# A helical minibinder for a Methanospirillum nucleotidyltransferase domain

The binder covered a surface made up of a methionine-rich helix, neighbouring strands bearing aspartates, and a hydrophobic patch among nearby loops. This surface belongs to a nucleotidyltransferase domain-containing protein from Methanospirillum. Nothing was tested at the bench: all structures and effects on binding were computed.

Target sequence: MRGDPILHQFEQDAVPLIKNLYHPEHLLVFGSRAQNRAHEGSDIDVILVSEEFRTIPFVMRMTDVLMKVPFLVHVDYICYTPDEYTRLIHTSSIIRDALEGPVIALV

Starting binder: GSEESEEIEKVEKYMEKIKEKLEKMPKEERRRKIAEMRRSLERYKRLGMDDDEIFKIQIEKLERFIEELEKQ

Backbone model:
């Protein structure tokens, strides 16, 4: 991991829990940590894609993850089902801009 | 419509589930989780999701929910 100990810790401690709980198709880090501009306390920005979110209302998905997956710093989870994610690549300028920049795929 | 009412009901049901879990936590852990929820809500707003007509009502309800948790 490119000299970001917090992101490395996230990969060691949080990602295995997320994989066990949600079986995601994608777990993508974007934002300052992917751009190598983060300081120690910076949030981790994550797009999390899982079919298991189908049964959870969109606005509650981030809360569901935060309640189940503790971590050292704040993680911003933007949670989609795979079909929502596929659609949003084409329709959301914010998501498209994030994905056209540096991204670190942890799943 | 009835689809909108069903989504709001699902949101309220999830909020009660989260409230119950928070009540079982030590006070310091509960405060940390509530602060995390607040930061994530502010992230949704920065992404413009509160301007989306479909999500606007749900985000307003989430904000009121977080406000009530913060009062405790």

The 72-residue binder began with its first helix against target Pro57, Met60 and Met67. Its second helix reached from target Leu66 across to the strands, and its third touched target Phe58 and Val59. Each design was built on, and compared with, the best one so far, called the template.

## Arg43→Trp and Met49→Phe

Combining Arg43→Trp with Met49→Phe produced a large predicted gain. In the binder's second helix, Arg43 had formed a salt bridge with target Asp45 and lain against Asp76. Tryptophan gave up the bridge but spread over both aspartates and reached target Phe30 and Ile78. In the following loop, Phe49 met target Phe58 as methionine had. Broad rings may suit these partly hydrophobic surfaces better than flexible chains, though neither substitution can take the credit alone. This design became the template.

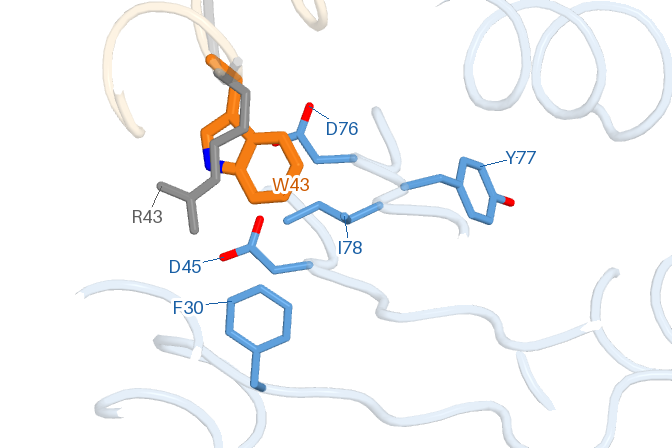
Arg43→Trp beside target Phe30, Asp45, Asp76, Tyr77 and Ile78, with the old side chain gray, the new one orange and the target's residues blue. Dashes in these pictures mark polar contacts in a single prediction; some don't hold up in repeat predictions, and the text doesn't count them.

## Arg39→Lys and Phe55→Ile

With Arg39→Lys and Phe55→Ile, the modelled interface improved. Lys39, in the second helix, preserved arginine's salt bridge to target Asp43 and its contact with His74. Ile55, in the third helix, stayed on target Phe58 and added His90. Nearby, binder Phe49 reached target Ile95, and binder Asp50 paired with target Arg96. The smaller isoleucine may have let this region settle closer, but it was not tried separately. Both substitutions were carried forward.

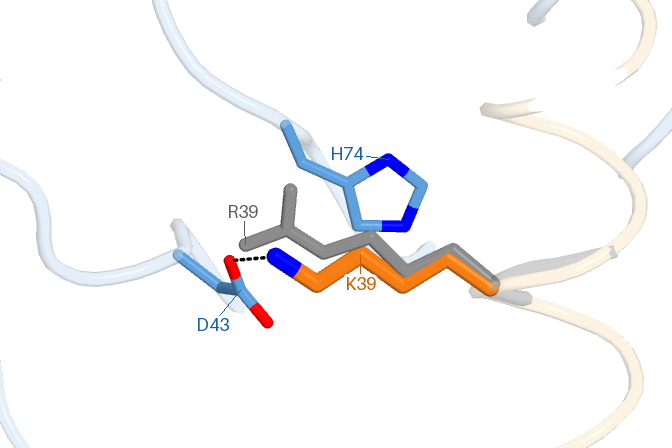
Arg39→Lys near target Asp43 and His74.

## Ile18→Tyr

Ile18→Tyr made a poorer predicted binder. Isoleucine, in the first helix, had rested on target Met67. Tyrosine lay instead against target Met60, Thr63 and Asp64, and hydrogen-bonded to Asp64, while binder Tyr14 lost its own hold on that aspartate. The large ring thus seems to have displaced a neighbour while giving up a good hydrophobic match. The template kept Ile18.

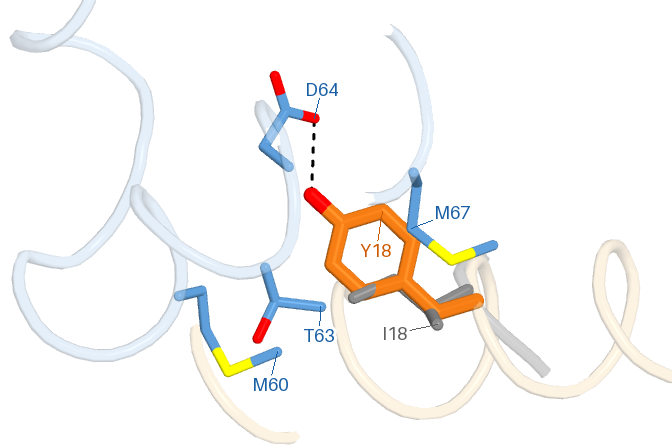
Ile18→Tyr among target Met60, Thr63, Asp64 and Met67.

## Glu36→Tyr and Asp52→Asn

Glu36→Tyr together with Asp52→Asn ranked about level with the template. In the second helix, Tyr36 extended glutamate's contact with target Leu66 to Met67. Loop residue 52 only grazed the target in either form. The binder shifted on the surface, parting its Val11 from target Met60 and its Tyr14 from target Asp64, so gains and losses may have cancelled. Neither change was kept.

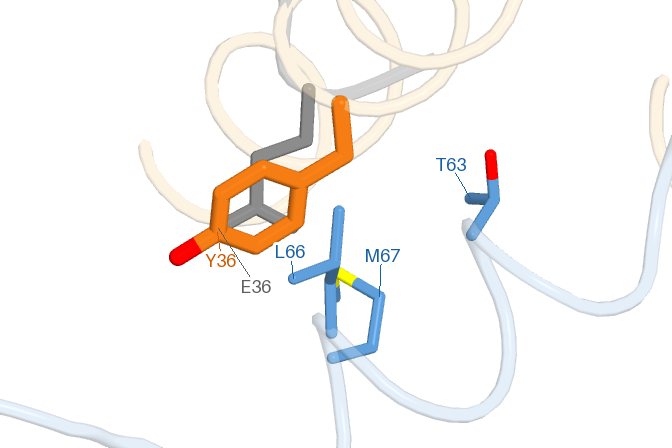
Glu36→Tyr near target Thr63, Leu66 and Met67, with the old binder laid onto the new pose.

## Lys21→Phe and Gln58→Tyr

Predicted binding hardly moved with Lys21→Phe and Gln58→Tyr. Phe21, in the first helix, stayed on target Met67 and removed a positive charge from beside target Lys68, although binder Met25 lost touch with Met67. In the third helix, Tyr58 still met target Val59 but lacked glutamine's hydrogen bonds to the backbone of target Phe58 and Val59. Relief of the repulsion may have offset these losses. The template stood.

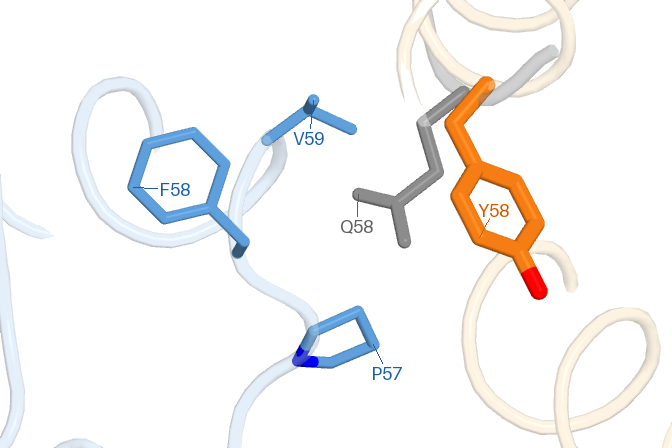
Gln58→Tyr beside target Pro57, Phe58 and Val59.

## Ser40→Ala

Ser40→Ala was neutral in the prediction. This serine in the second helix had touched target Met62 and hydrogen-bonded to His74 and Asp76; alanine retained only the Met62 contact. The hydroxyl apparently added little overall, perhaps because its bonds merely replaced those it could make with water. Serine stayed in the template.

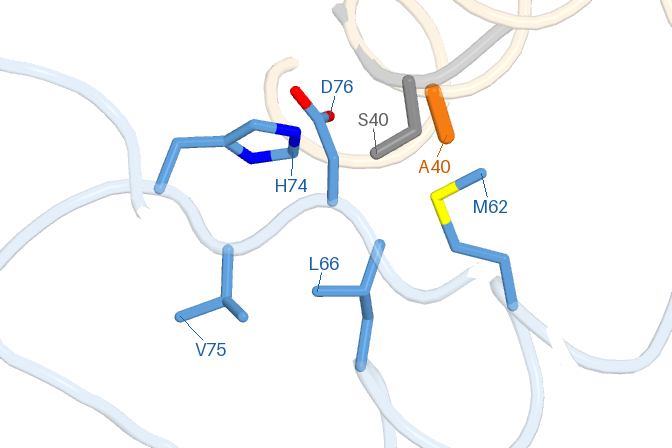
Ser40→Ala near target Met62, Leu66, His74, Val75 and Asp76.

## Trp43→Phe

The Trp43→Phe design ranked much like the template. The smaller ring remained on target Asp76 and Ile78 but no longer reached Phe30 or Asp45. Covering the first pair with an aromatic face therefore seemed sufficient, and tryptophan's extra reach dispensable. With no predicted gain, the substitution was set aside.

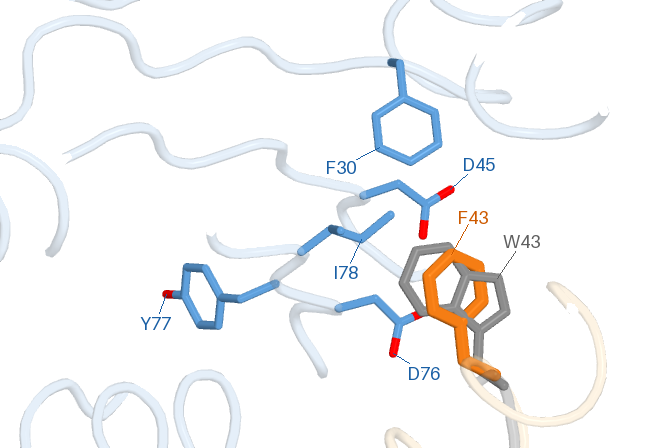
Trp43→Phe beside target Phe30, Asp45, Asp76, Tyr77 and Ile78.

## Met25→Ile and Met37→Leu

Met25→Ile and Met37→Leu left predicted binding essentially unchanged. In the loop after the first helix, the shorter Ile25 lost methionine's contact with target Met67. Leu37, in the second helix, held on to target Thr63 and added Leu66, which binder Glu36 stopped touching. Hydrophobic contact appears to have been redistributed without net benefit, and both methionines were retained.

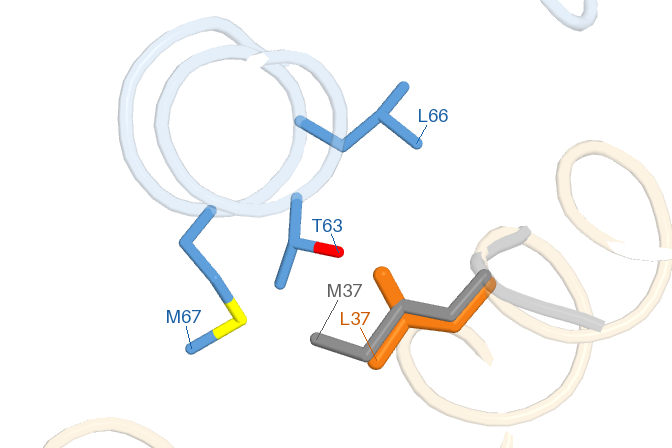
Met37→Leu near target Thr63, Leu66 and Met67.

## Gln58→Thr

Gln58→Thr was predicted to boost binding. Threonine kept the contact with target Val59 while giving up glutamine's backbone hydrogen bonds. In the first helix, binder Glu7 and Lys10 now met target Pro57, and Glu7 hydrogen-bonded to the backbone of target Phe58. A compact side chain at 58 may have let that helix approach, which could also be why the design with bulky tyrosine here showed no gain. Thr58 entered the template.

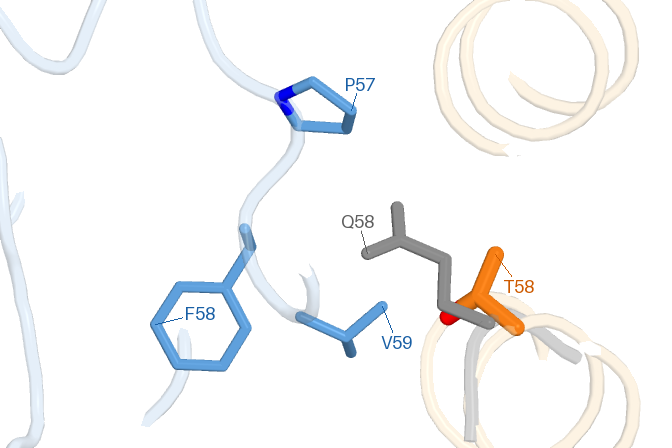
Gln58→Thr beside target Pro57, Phe58 and Val59.

## Tyr14→Arg and Ser40→Pro

The modelled interface deteriorated sharply with Tyr14→Arg and Ser40→Pro. In the first helix, tyrosine had covered target Ile56, Pro57 and Met60 and hydrogen-bonded to Asp64. Arginine formed a salt bridge with Asp64 but lost Pro57. Pro40 touched target Met62 and Leu66 without serine's hydrogen bonds, and binder Lys21 and Leu22 came away from target Met67. Proline lacks the backbone NH that a helix relies on, making distortion a plausible cause, though the loss of the ring may also have mattered. The pair was discarded.

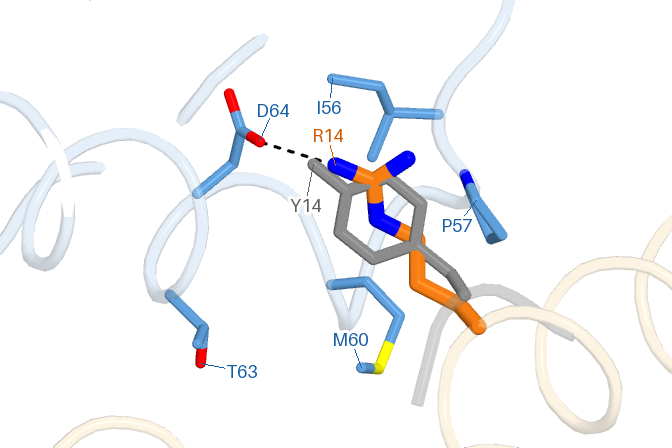
Tyr14→Arg among target Ile56, Pro57, Met60, Thr63 and Asp64.

## Lys21→Val and Ser40→Tyr

A design carrying Lys21→Val and Ser40→Tyr ranked worse. Val21 made only glancing contact with target Met67, where lysine had rested. Tyr40 spread across target Met62, Thr63, Leu66 and His74, but serine's hydrogen bonds vanished, as did the salt bridge from binder Lys39 to target Asp43. Since alanine had been tolerated without serine's bonds, crowding at position 40 is a likelier explanation, with Val21 possibly contributing. The template was unchanged.

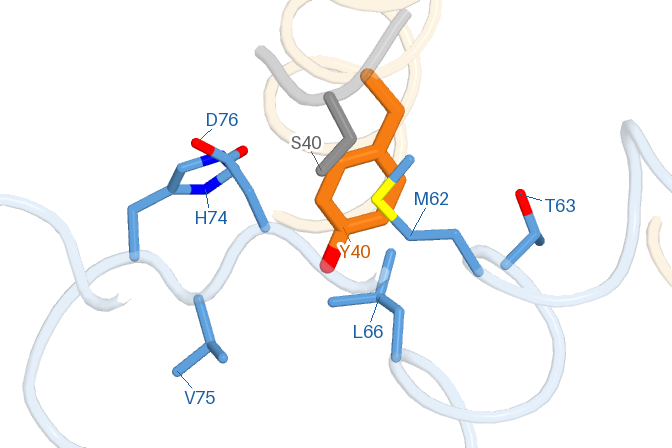
Ser40→Tyr against target Met62, Thr63, Leu66, His74, Val75 and Asp76.

## Lys33→Glu

Lys33→Glu brought a predicted loss. Both side chains reached target Met67 from the second helix, but only lysine hydrogen-bonded to the backbone of target Leu66. Lysine can donate to an exposed carbonyl near the end of a helix, whereas charged glutamate cannot and may be repelled. Binder Val11 and Met15 also left target Met60, and binder Leu22 left Met67, suggesting wider loosening. Lys33 was kept.

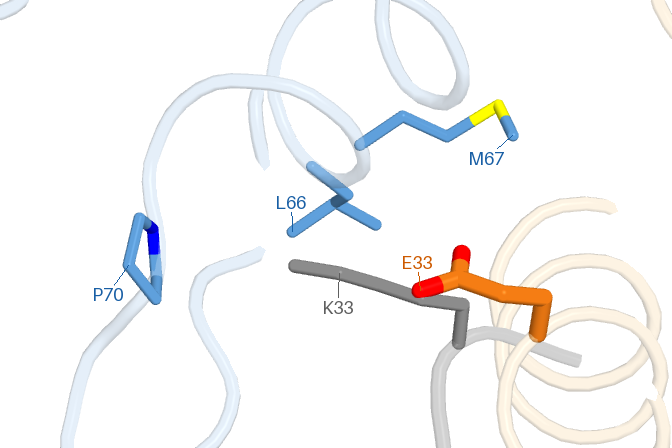
Lys33→Glu near target Leu66, Met67 and Pro70.

## Tyr44→Gln and Asp50→Ser

Pairing Tyr44→Gln with Asp50→Ser was predicted to diminish binding. Tyr44, in the second helix, had lain on target Met62 and hydrogen-bonded to the backbone of target Tyr77. Glutamine kept Met62 but bonded to the backbone of target Val59 instead. In the loop, Ser50 lost aspartate's contact with target Ser92 and its salt bridge with Arg96. Losing either the ring or the charge pair could account for the result, and neither substitution was adopted.

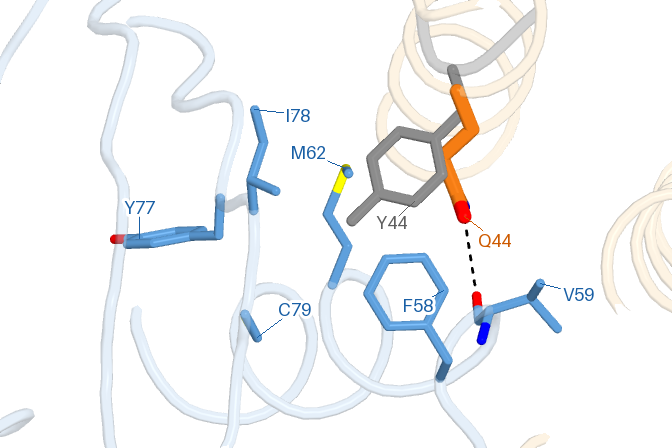
Tyr44→Gln among target Phe58, Val59, Met62, Tyr77, Ile78 and Cys79.

## Phe49→His

Phe49→His gave a far poorer predicted binder. Phenylalanine had nestled among target Phe58, His90 and Ile95. Histidine kept Phe58 and hydrogen-bonded to target Tyr80, but lost the other partners, and several contacts along the binder's first helix disappeared. A polar ring probably pays too much to shed its water in this largely hydrophobic site. Phe49 remained in the template.

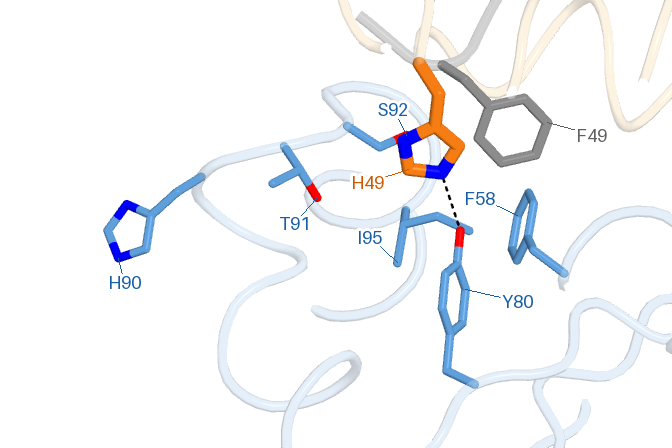
Phe49→His among target Phe58, Tyr80, His90, Thr91, Ser92 and Ile95.

## Tyr14→Trp

Tyr14→Trp made no appreciable difference to the ranking. Tryptophan covered target Ile56, Pro57 and Met60 as tyrosine had, without touching Asp64. The site evidently had room for a larger ring, and the hydrogen bond to Asp64 appeared unnecessary. The template kept tyrosine.

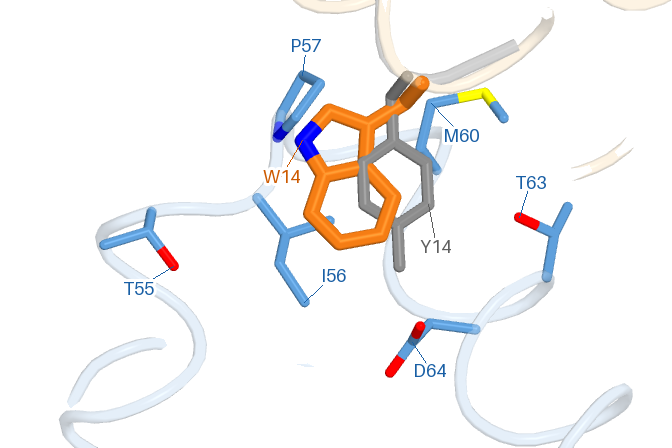
Tyr14→Trp beside target Thr55, Ile56, Pro57, Met60, Thr63 and Asp64.

## Glu7→Val

After Glu7→Val, predicted binding held steady. Valine, early in the first helix, made no lasting contact with the target, whereas glutamate had touched target Pro57 and bonded to the backbone of Phe58. These interactions thus seemed to count for little, and are unlikely by themselves to explain the earlier gain from Thr58. Valine was not carried forward.

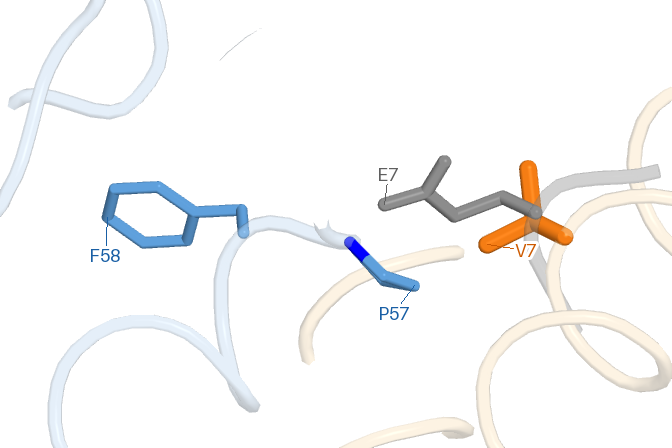
Glu7→Val near target Pro57 and Phe58.

## Tyr14→Phe

Tyr14→Phe ranked on a par with the template. Phenylalanine lay against target Ile56, Met60 and Asp64, dropping the Pro57 contact and the hydrogen bond to Asp64. Taken with the tryptophan result, this suggested that covering Ile56 and Met60 mattered more than the hydroxyl. Tyr14 stayed.

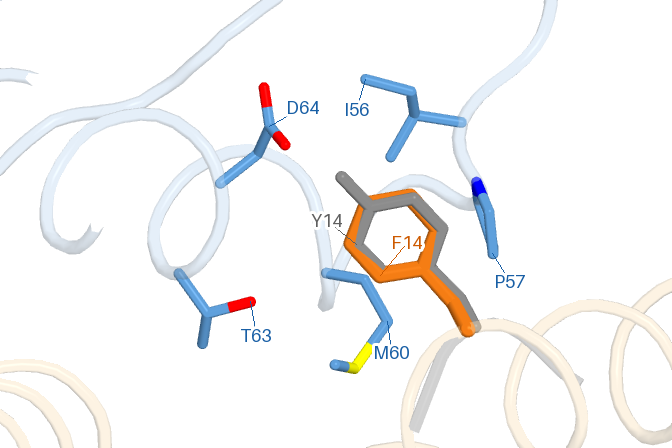
Tyr14→Phe among target Ile56, Pro57, Met60, Thr63 and Asp64.

## The final design

The best design was the template established by Gln58→Thr, which also carried Arg39→Lys, Arg43→Trp, Met49→Phe and Phe55→Ile. It ranked far better than the starting binder, and its interface was predicted with confidence.

Final sequence: GSEESEEIEKVEKYMEKIKEKLEKMPKEERRRKIAEMRKSLEWYKRLGFDDDEIIKITIEKLERFIEELEKQ

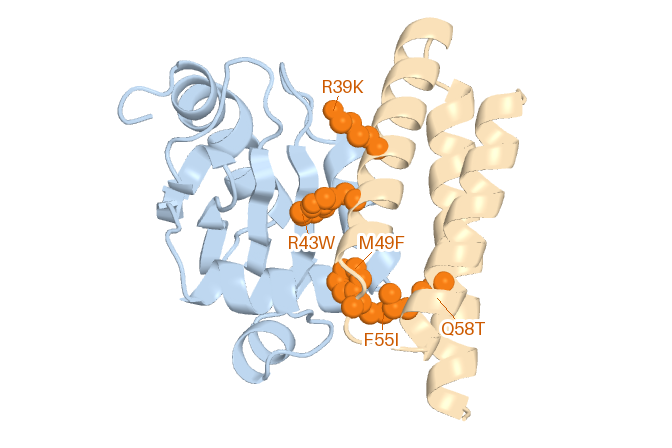
The whole final complex, with the target pale blue, the binder pale orange and the side chains that differ from the start as orange spheres.

## What the target asks of a binder

The predictions favored hydrophobic coverage supported by well-placed polar contacts. Binder position 49 did well with phenylalanine against target Phe58, His90 and Ile95. Position 43 accepted tryptophan or phenylalanine over target Asp76 and Ile78, and position 14 accepted tyrosine, tryptophan or phenylalanine over target Ile56 and Met60.

Elsewhere, the models preferred modest side chains: isoleucine at binder position 18 against target Met67, serine or alanine at 40 against target Met62, and threonine at 58 against target Val59. They also favored lysine at 33, donating to the backbone of target Leu66. Binder Lys39 with Ile55, and Tyr44 with Asp50, were supported only as pairs, with Lys39 and Asp50 complementing target Asp43 and Arg96.

The predictions argued against histidine at binder position 49, glutamate at 33 and tyrosine at 18. Proline or tyrosine at 40 and arginine at 14 were also suspect, though each came with a second substitution. A new hydrogen bond or salt bridge did not rescue predicted binding when the surrounding packing was disturbed.